Designing a minibinder against a bacterial PadR regulator

A tryptophan lies on a strand of this PadR family transcriptional regulator, offering a broad ring for a binder to lean on. It belongs to a site that also takes in several tyrosines, helical surfaces and a loop carrying a methionine and a proline.

Target sequence: MMNIEKWQSQIRKGTLEFIILLTLRKEEFYGYELIKKIKSTIEIETSEGTIYPILTRLKTLAYVTTRWDNPESGMPRKYYKITNEGNKMLSLMTAEWKSYSGSINRLIED

Starting minibinder, 69 residues: DEAAEIARLIREFLEENLDLVLEFEERAAADEDDDGDAFFEKMAESLGVDDPEALDYAFTLFFDLLEER

The predicted pose of the binder on its target:
Amino acid sequence: MMNIEKWQSQIRKGTLEFIILLTLRKEEFYGYELIKKIKSTIEIETSEGTIYPILTRLKTLAYVTTRWDNPESGMPRKYYKITNEGNKMLSLMTAEWKSYSGSINRLIED
Amino acid sequence: DEAAEIARLIREFLEENLDLVLEFEERAAADEDDDGDAFFEKMAESLGVDDPEALDYAFTLFFDLLEER
């Protein structure tokens, strides 16, 4: 069943892990900060219900590592940082994305 | 102290809402419903927390506790 909202949802689900790793490649973020960064960079809305489960899975797969920051005042924050294994996977994902998107762009231009 | 209270409330939420938590985990694995926001809104409401930094800690700790189970 095709409608534009379903199409957008499918794209988001298929690319969000890639977007998260691309974002974490540049620097570490804690969850709230990461949500804000992705929202400001990508027009697609993302949320706590989507981000936190993905971050947990990426940690389980050893693509990110975490550390708690416990400031003297304010809330504890968990920072996520991409690992060497995560960077290797991101490189593979990037190559596949460039090939795939290039092929699609050729079809669009036809 | 505020962090300790949030930790207590999250543990209580897990204990009192286990069926909802299991349903959320099952739906997060499937692609039929991508609106996990309703679950997190219910959790935030149950905790009585509006501050984004406090909510970040609550949601983060929730998943840490799930991993421990």

Every statement about binding here was inferred from predicted structures, and nothing was measured. The starting design met the target mainly through its fourth helix. Each step added mutations to the current lead, the best design up to that point.

The first step made A54E and F59Y, and predicted binding was about the same. Both sit on the binder's fourth helix. Glu54 rested against the target's Met75 as alanine had, and Tyr59 kept the phenylalanine's contacts with target Glu48 and Tyr52. The starting design remained the current lead.

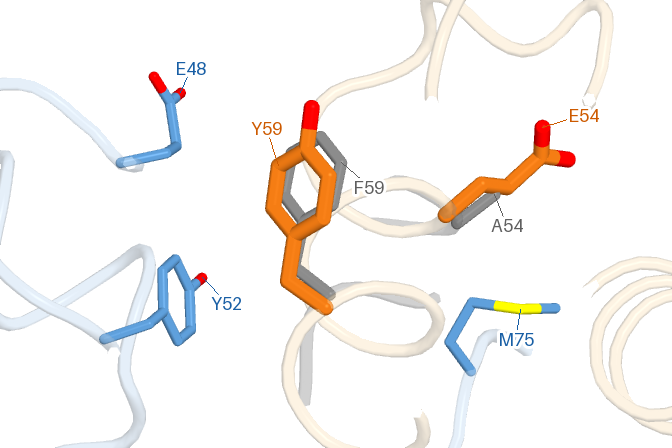
F59Y and A54E, with old side chains in gray, new ones in orange, and target Glu48, Tyr52 and Met75 in blue. Only one of the repeated predictions is pictured each time, with dashes for its possible hydrogen bonds; the text goes by what most predictions agree on, which may be fewer bonds.

The second step combined F24I, E32D, D56T and F59Q, and predicted affinity was far lower. Binder Asp56 had lain against target Tyr30 and Tyr32, hydrogen bonding to the Tyr32 backbone and to Tyr52. Threonine kept only the packing on Tyr32. Binder Gln59 retained its neighbors, Ile24 sat clear of the target, and Asp32 gained a salt bridge to target Lys13. The lost hydrogen bonds are a plausible cause, though no mutation was isolated.

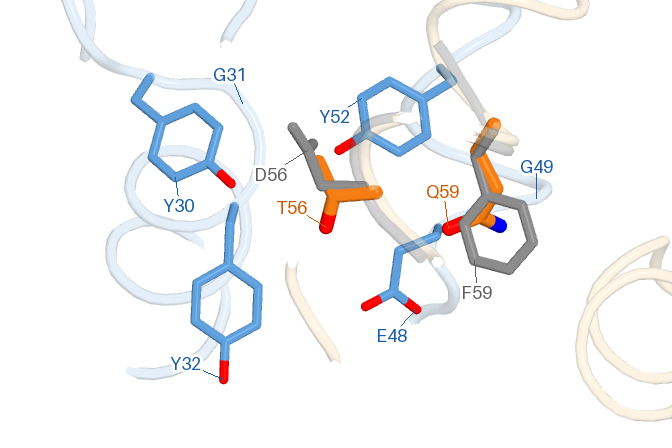
D56T and F59Q with target Tyr30, Tyr32, Glu48 and Tyr52.

Next came D31G and D33Y in a binder loop, with a neutral predicted effect. Gly31 gave up a backbone hydrogen bond to target Lys13. Binder Asp33 had only grazed that lysine, whereas tyrosine lay on target Pro53 and Ile54 and hydrogen bonded to Arg57. Gain and loss may have cancelled, and the pair was set aside.

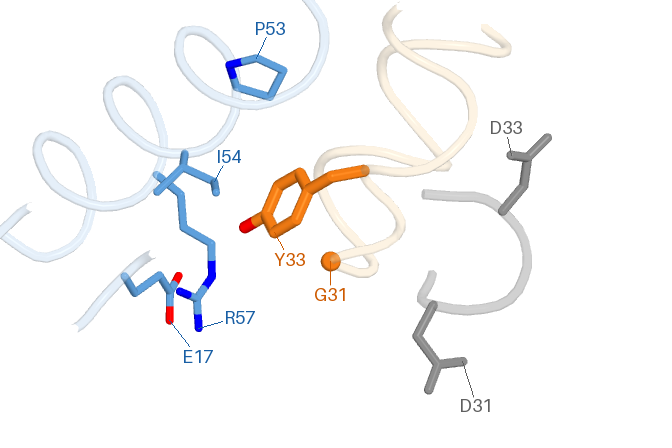
D33Y and D31G near target Pro53, Ile54 and Arg57, with the old binder laid onto the new pose.

The fourth step joined L18S and A28V to D31G and D33Y, and the design was more likely to bind, by the model. On the binder's second helix, Val28 reached target Pro53, which alanine had not, while position 18 stayed out of contact. Binder Tyr33 covered target Thr50 and Pro53 and bonded to Arg57. Comparison with the previous step points to the added pair, perhaps through valine's nonpolar contact with the proline ring. All four mutations were carried into the current lead.

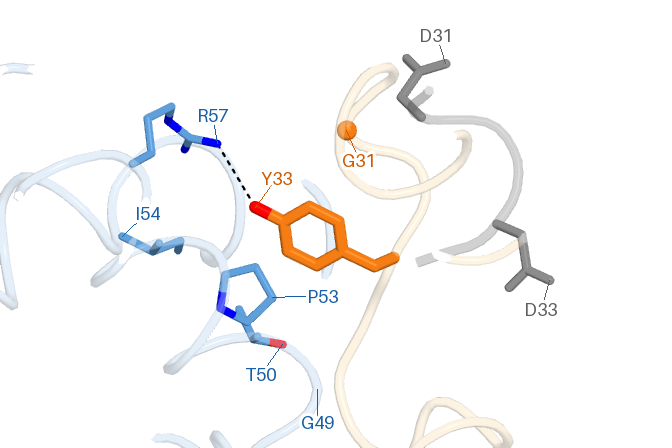
D33Y and D31G near target Thr50, Pro53 and Arg57, with the old binder laid onto the new pose.

With Y33S, F40L, D56V and F59N, predicted binding was weaker. Binder Ser33 lost the tyrosine's packing and its bond to target Arg57, and Leu40 no longer reached target Gly49. Val56, with no polar side-chain atoms, dropped the aspartate's hydrogen bonds. Binder Asn59 bonded to target Glu48 but left Tyr52. Any of these losses could have contributed.

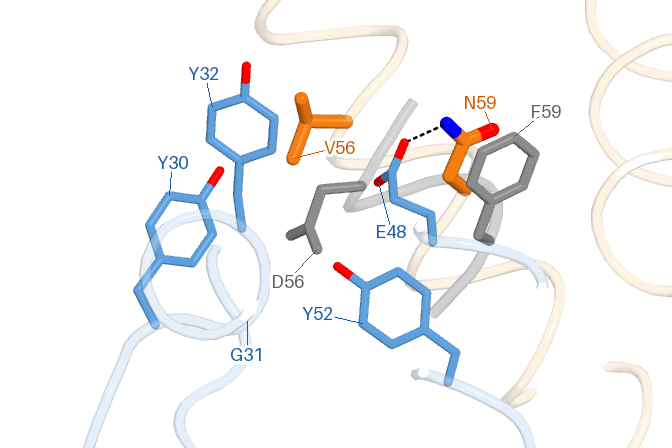
D56V and F59N with target Tyr30, Tyr32, Glu48 and Tyr52.

Y33F and D35Q left predicted affinity essentially unchanged. Binder Phe33 lay over target Thr50, Pro53 and Ile54 without the bond to Arg57. On the binder's third helix, Gln35 lost the aspartate's hydrogen bonds to target Ser47 and Thr50, while nearby Asp37 picked up bonds to target Ser47 and Gly49. This suggests that the ring at 33 mattered more than its hydroxyl, and that Asp37 could stand in for Asp35. Neither mutation was kept.

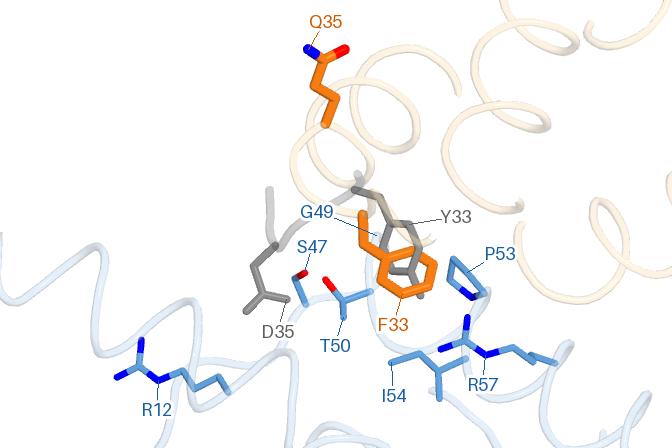
Y33F and D35Q with target Ser47, Thr50, Pro53, Ile54 and Arg57.

The seventh step paired D35N with F63Y, and the predicted effect was negative. Binder Asn35 lost contact with the target, while Tyr63 touched target Tyr52, Pro53 and Thr56 just as phenylalanine had. Since a similar loss at 35 had just been tolerated, the added hydroxyl at 63 may have been the problem, although the contacts do not show why.

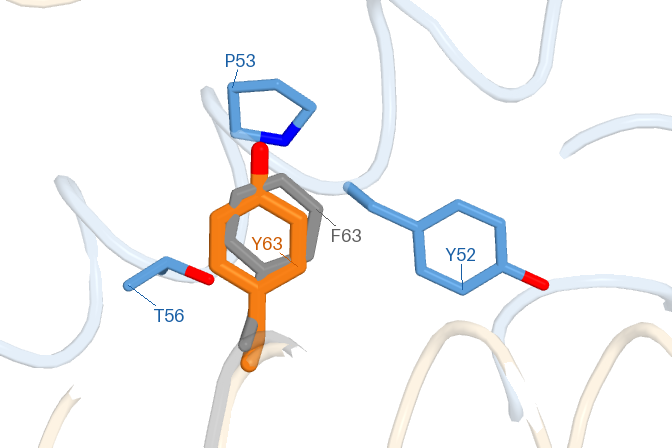
F63Y with target Tyr52, Pro53 and Thr56.

After E53H and T60S, both on the fourth helix, predicted binding held steady. Binder His53 kept the glutamate's hydrogen bond to target Tyr30 and its contact with Tyr32, but lost the salt bridge to Arg77, which therefore looked dispensable. Binder Ser60, a methyl group smaller than threonine, still met target Trp68 and Lys78. The current lead did not change.

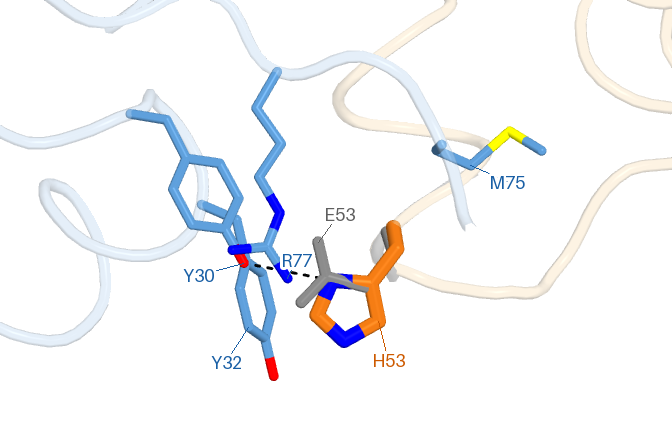
E53H with target Tyr30, Tyr32, Met75 and Arg77.

F24L, G36N, F40P and F59W made the design less likely to bind, by the model. Binder Leu24 lost a glancing contact with target Pro53, and Asn36 lost glycine's backbone bond to target Ser47. Pro40 kept target Gly49 but not Glu48, while binder Trp59 had the same partners as before. Proline lacks the backbone NH that helices use, so it may also have unsettled the binder's third helix.

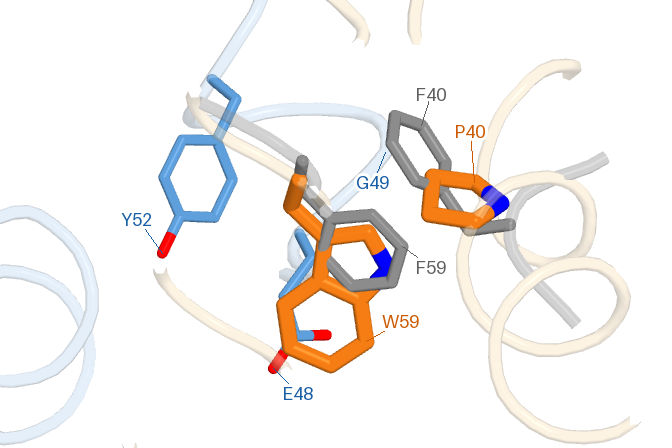
F59W and F40P with target Glu48, Gly49 and Tyr52.

The tenth step brought D35F, D56S, F59H and E67M, and predicted affinity was lower. Binder Ser56 still bonded to the backbone of target Tyr32 but no longer reached Tyr30 or Tyr52. Binder Phe35 made none of the aspartate's contacts, and uncharged Met67 gave up a salt bridge to target Lys59. His59 stayed against target Glu48 and Tyr52. With polar contacts lost in three places, the cost may have been shared.

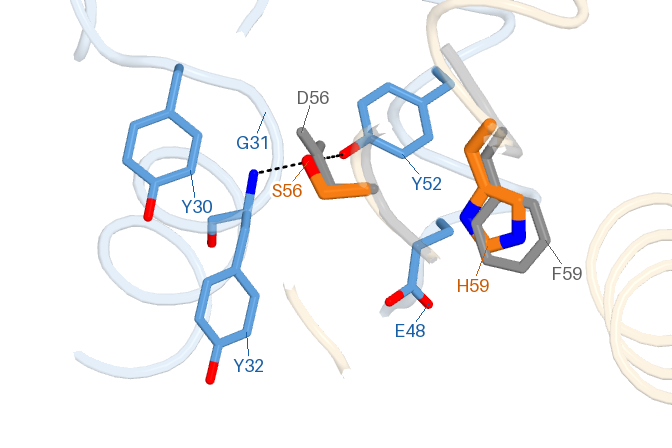
D56S and F59H with target Tyr30, Tyr32, Glu48 and Tyr52.

For G31D, Y33D, D56N and T60N together, the predicted effect was negative. Binder Asp31 and Asp33 formed salt bridges with target Arg57 and Lys13, respectively, but the ring covering target Thr50 and Pro53 was gone. Binder Asn56 preserved the aspartate's contacts, and Asn60 added hydrogen bonds to target Tyr52 and Tyr80. The new polar contacts apparently did not make up for something else, perhaps the missing ring, the lost charge at 56 or the extra bulk at 60.

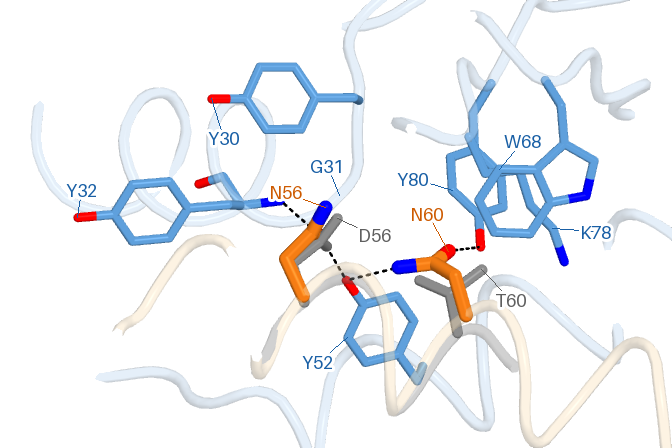
D56N and T60N with target Tyr32, Tyr52, Trp68, Lys78 and Tyr80.

E2Q, Y33M, G36L and Y57V followed, and predicted binding was weaker. On the binder's first helix, Gln2 stayed beside target Met75. Met33 kept only target Pro53 of the tyrosine's partners, and binder Leu36 traded a backbone bond to target Ser47 for contact with Gly49. Binder Tyr57 had spanned target Trp68, Met75 and Pro76, but the shorter valine missed the tryptophan. Removing two aromatic rings offers a likely explanation.

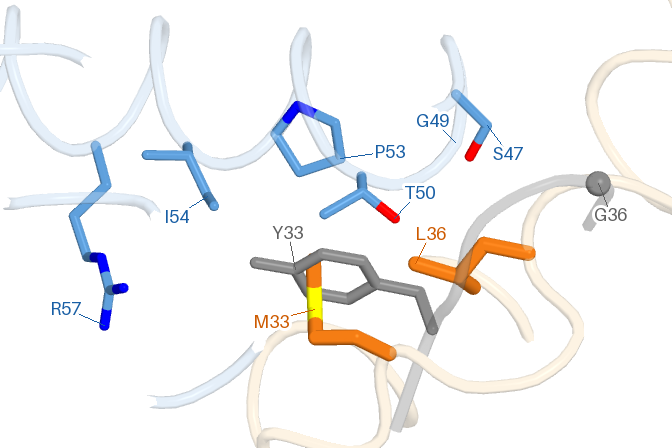
Y33M and G36L with target Ser47, Gly49, Thr50, Pro53 and Arg57.

The thirteenth step made D37V, A54E, F59Q and F63A, leaving a design less likely to bind, by the model. Binder Val37 found target Thr50, and Glu54 remained against target Met75. Gln59 lost target Glu48, while Ala63 was too small to reach target Tyr52 and Pro53. Binder Val28 also came away from that proline, so thinner coverage of this target helix may account for the result.

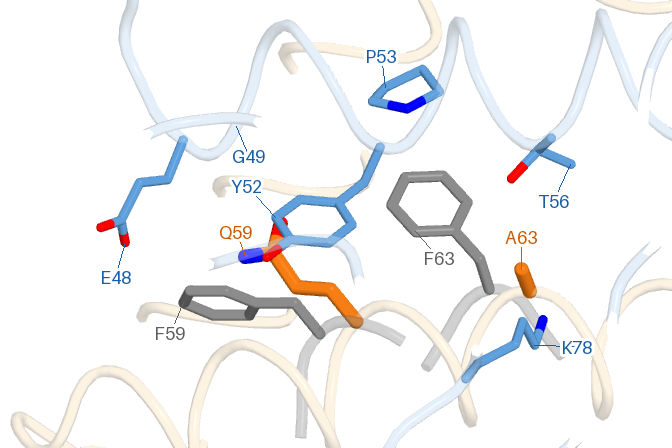
F63A and F59Q with target Glu48, Tyr52, Pro53 and Thr56.

With F59Y and T60A, predicted affinity was higher. Binder Tyr59 lay against target Glu48 and Tyr52 as phenylalanine had. Ala60 kept the threonine's contacts with target Trp68 and Lys78, and its backbone gained a hydrogen bond to that lysine. Alanine suits a helix better than branched threonine and may have left the lysine more room. F59Y had been part of a neutral pair in the first step, which hints that T60A mattered more, but neither was tried alone. Both entered the current lead.

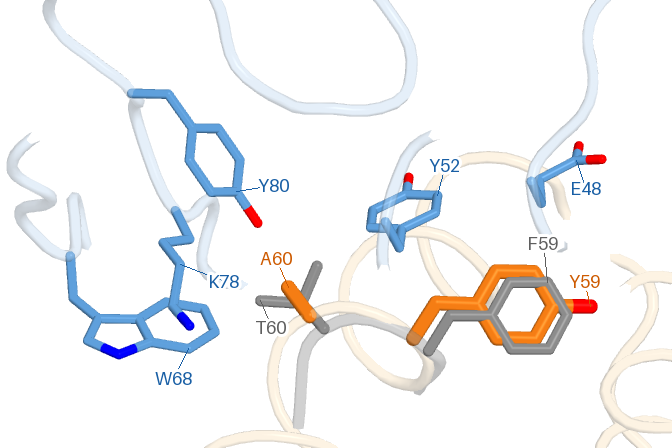
T60A and F59Y with target Glu48, Tyr52, Trp68 and Lys78.

The next step combined A3E, E53L, D56E and Y57L, and predicted binding was far weaker. Nonpolar Leu53 lost the glutamate's hold on target Tyr30, Tyr32 and Arg77, and binder Pro52 also left Tyr32. Binder Glu3 only brushed target Pro76, where alanine had packed. Glu56 retained the aspartate's hydrogen bonds but no longer rested on target Tyr32, while binder Leu57 kept the tyrosine's partners. The combined retreat from target Tyr32 could explain the large drop.

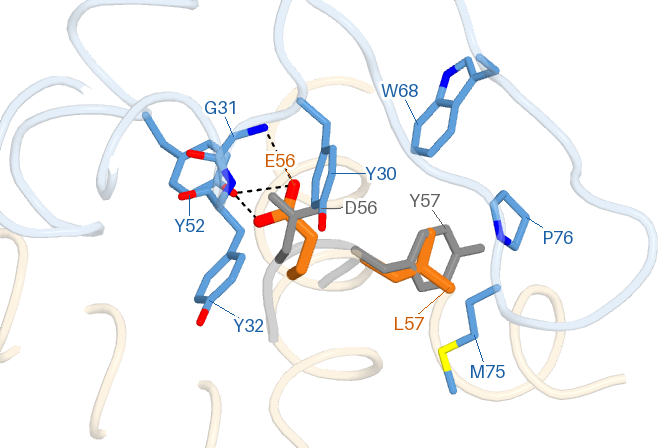
D56E and Y57L with target Tyr30, Tyr32, Tyr52, Trp68 and Met75.

F40M and E53D had a negative predicted effect. Binder Phe40 had covered target Glu48, Gly49 and Tyr52, whereas methionine touched only Gly49. Binder Asp53, one carbon shorter than glutamate, lost target Tyr30, Tyr32 and Arg77 and settled against Met75. Either change could be responsible, but the earlier tolerance of histidine suggests that reaching the tyrosines mattered more at 53 than charge.

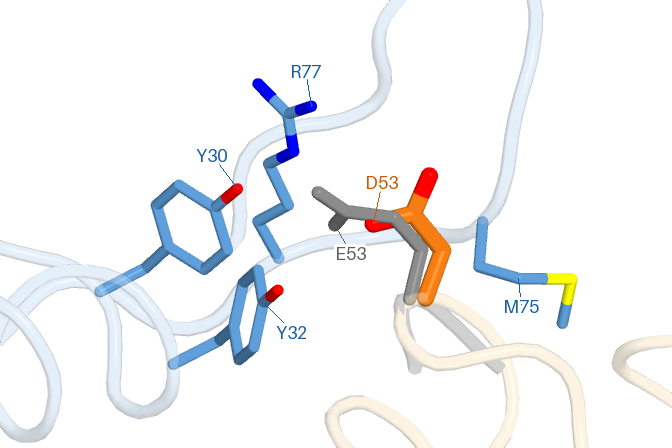
E53D with target Tyr30, Tyr32, Met75 and Arg77.

Y57F and A60G produced a design about as likely to bind as the current lead, by the model. Binder Phe57 still spanned target Trp68, Met75 and Pro76, so the hydroxyl seemed unnecessary. Gly60 lost alanine's packing on target Trp68 and Lys78 but preserved the backbone bond to the lysine. The pair was not carried forward.

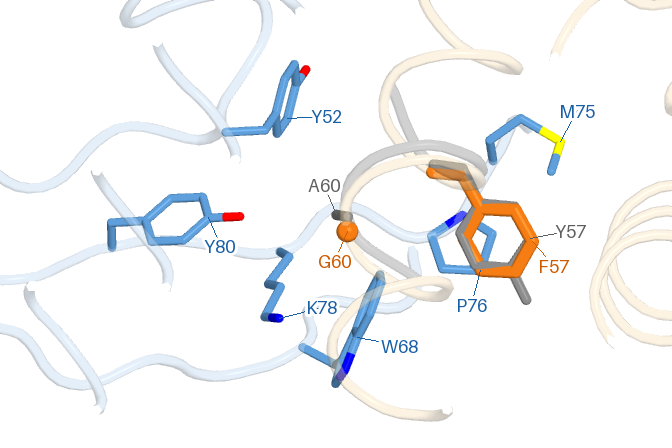
Y57F and A60G with target Trp68, Met75, Pro76 and Lys78.

When A60G was paired with F63L, predicted affinity was lower. Binder Gly60 again kept just its backbone bond to target Lys78. Leu63 touched target Tyr52 but missed Pro53 and Thr56, which the phenylalanine ring had covered. Because glycine had been tolerated in the previous step, the smaller side chain at 63 was the likelier cause.

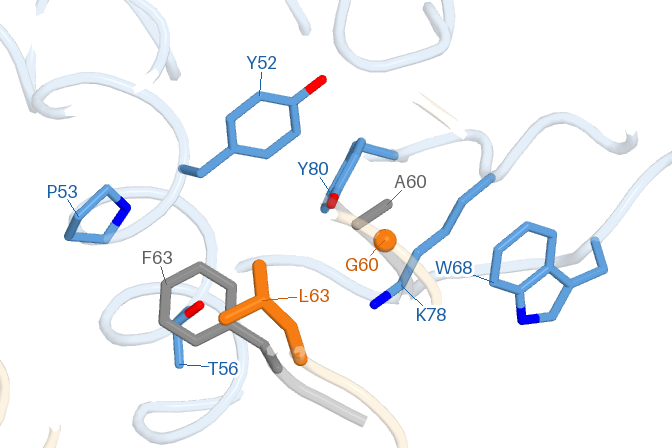
A60G and F63L with target Tyr52, Pro53, Thr56, Trp68 and Lys78.

The best design overall came from the fourteenth step and carried L18S, A28V, D31G, D33Y, F59Y and T60A. Its predicted binding was far stronger than that of the starting design, and its interface was modelled with confidence.

Final minibinder: DEAAEIARLIREFLEENSDLVLEFEERVAAGEYDDGDAFFEKMAESLGVDDPEALDYAYALFFDLLEER

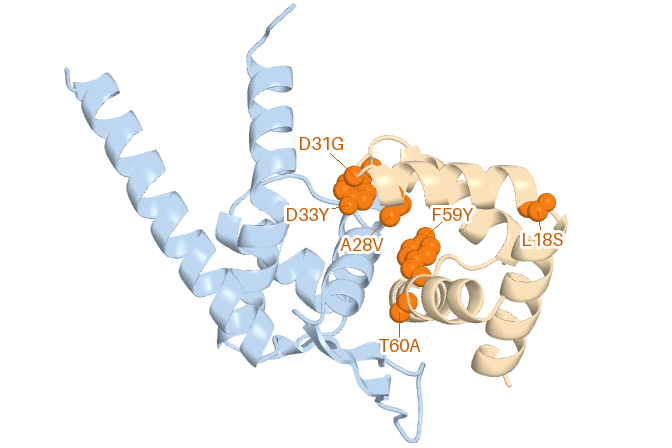
The whole final complex, with the target in pale blue, the binder in pale orange and the side chains that differ from the start as orange spheres.

Against this target, the predictions favor a binder whose fourth helix carries most of the interface. They favor aspartate at binder position 56, bonding to target Tyr52 and the backbone of Gly31 and Tyr32, and a polar residue at 53, glutamate or histidine, that reaches target Tyr30 and Tyr32. Tyrosine or phenylalanine suits binder position 57, over target Trp68, Met75 and Pro76, and also position 59, beside target Glu48 and Tyr52. A small residue such as alanine fits at 60, next to target Lys78, and phenylalanine at 63, across target Tyr52, Pro53 and Thr56. Beyond that helix, they favor keeping binder Phe40 and covering target Pro53 with binder Val28 and an aromatic ring at 33.

The predictions argue against replacing binder Asp56, Phe40 or Phe63, putting aspartate or leucine at 53, or removing the rings at 33, 57 and 59, even when new salt bridges or hydrogen bonds appear in exchange. Since those mutations always came with others, each single preference remains an inference.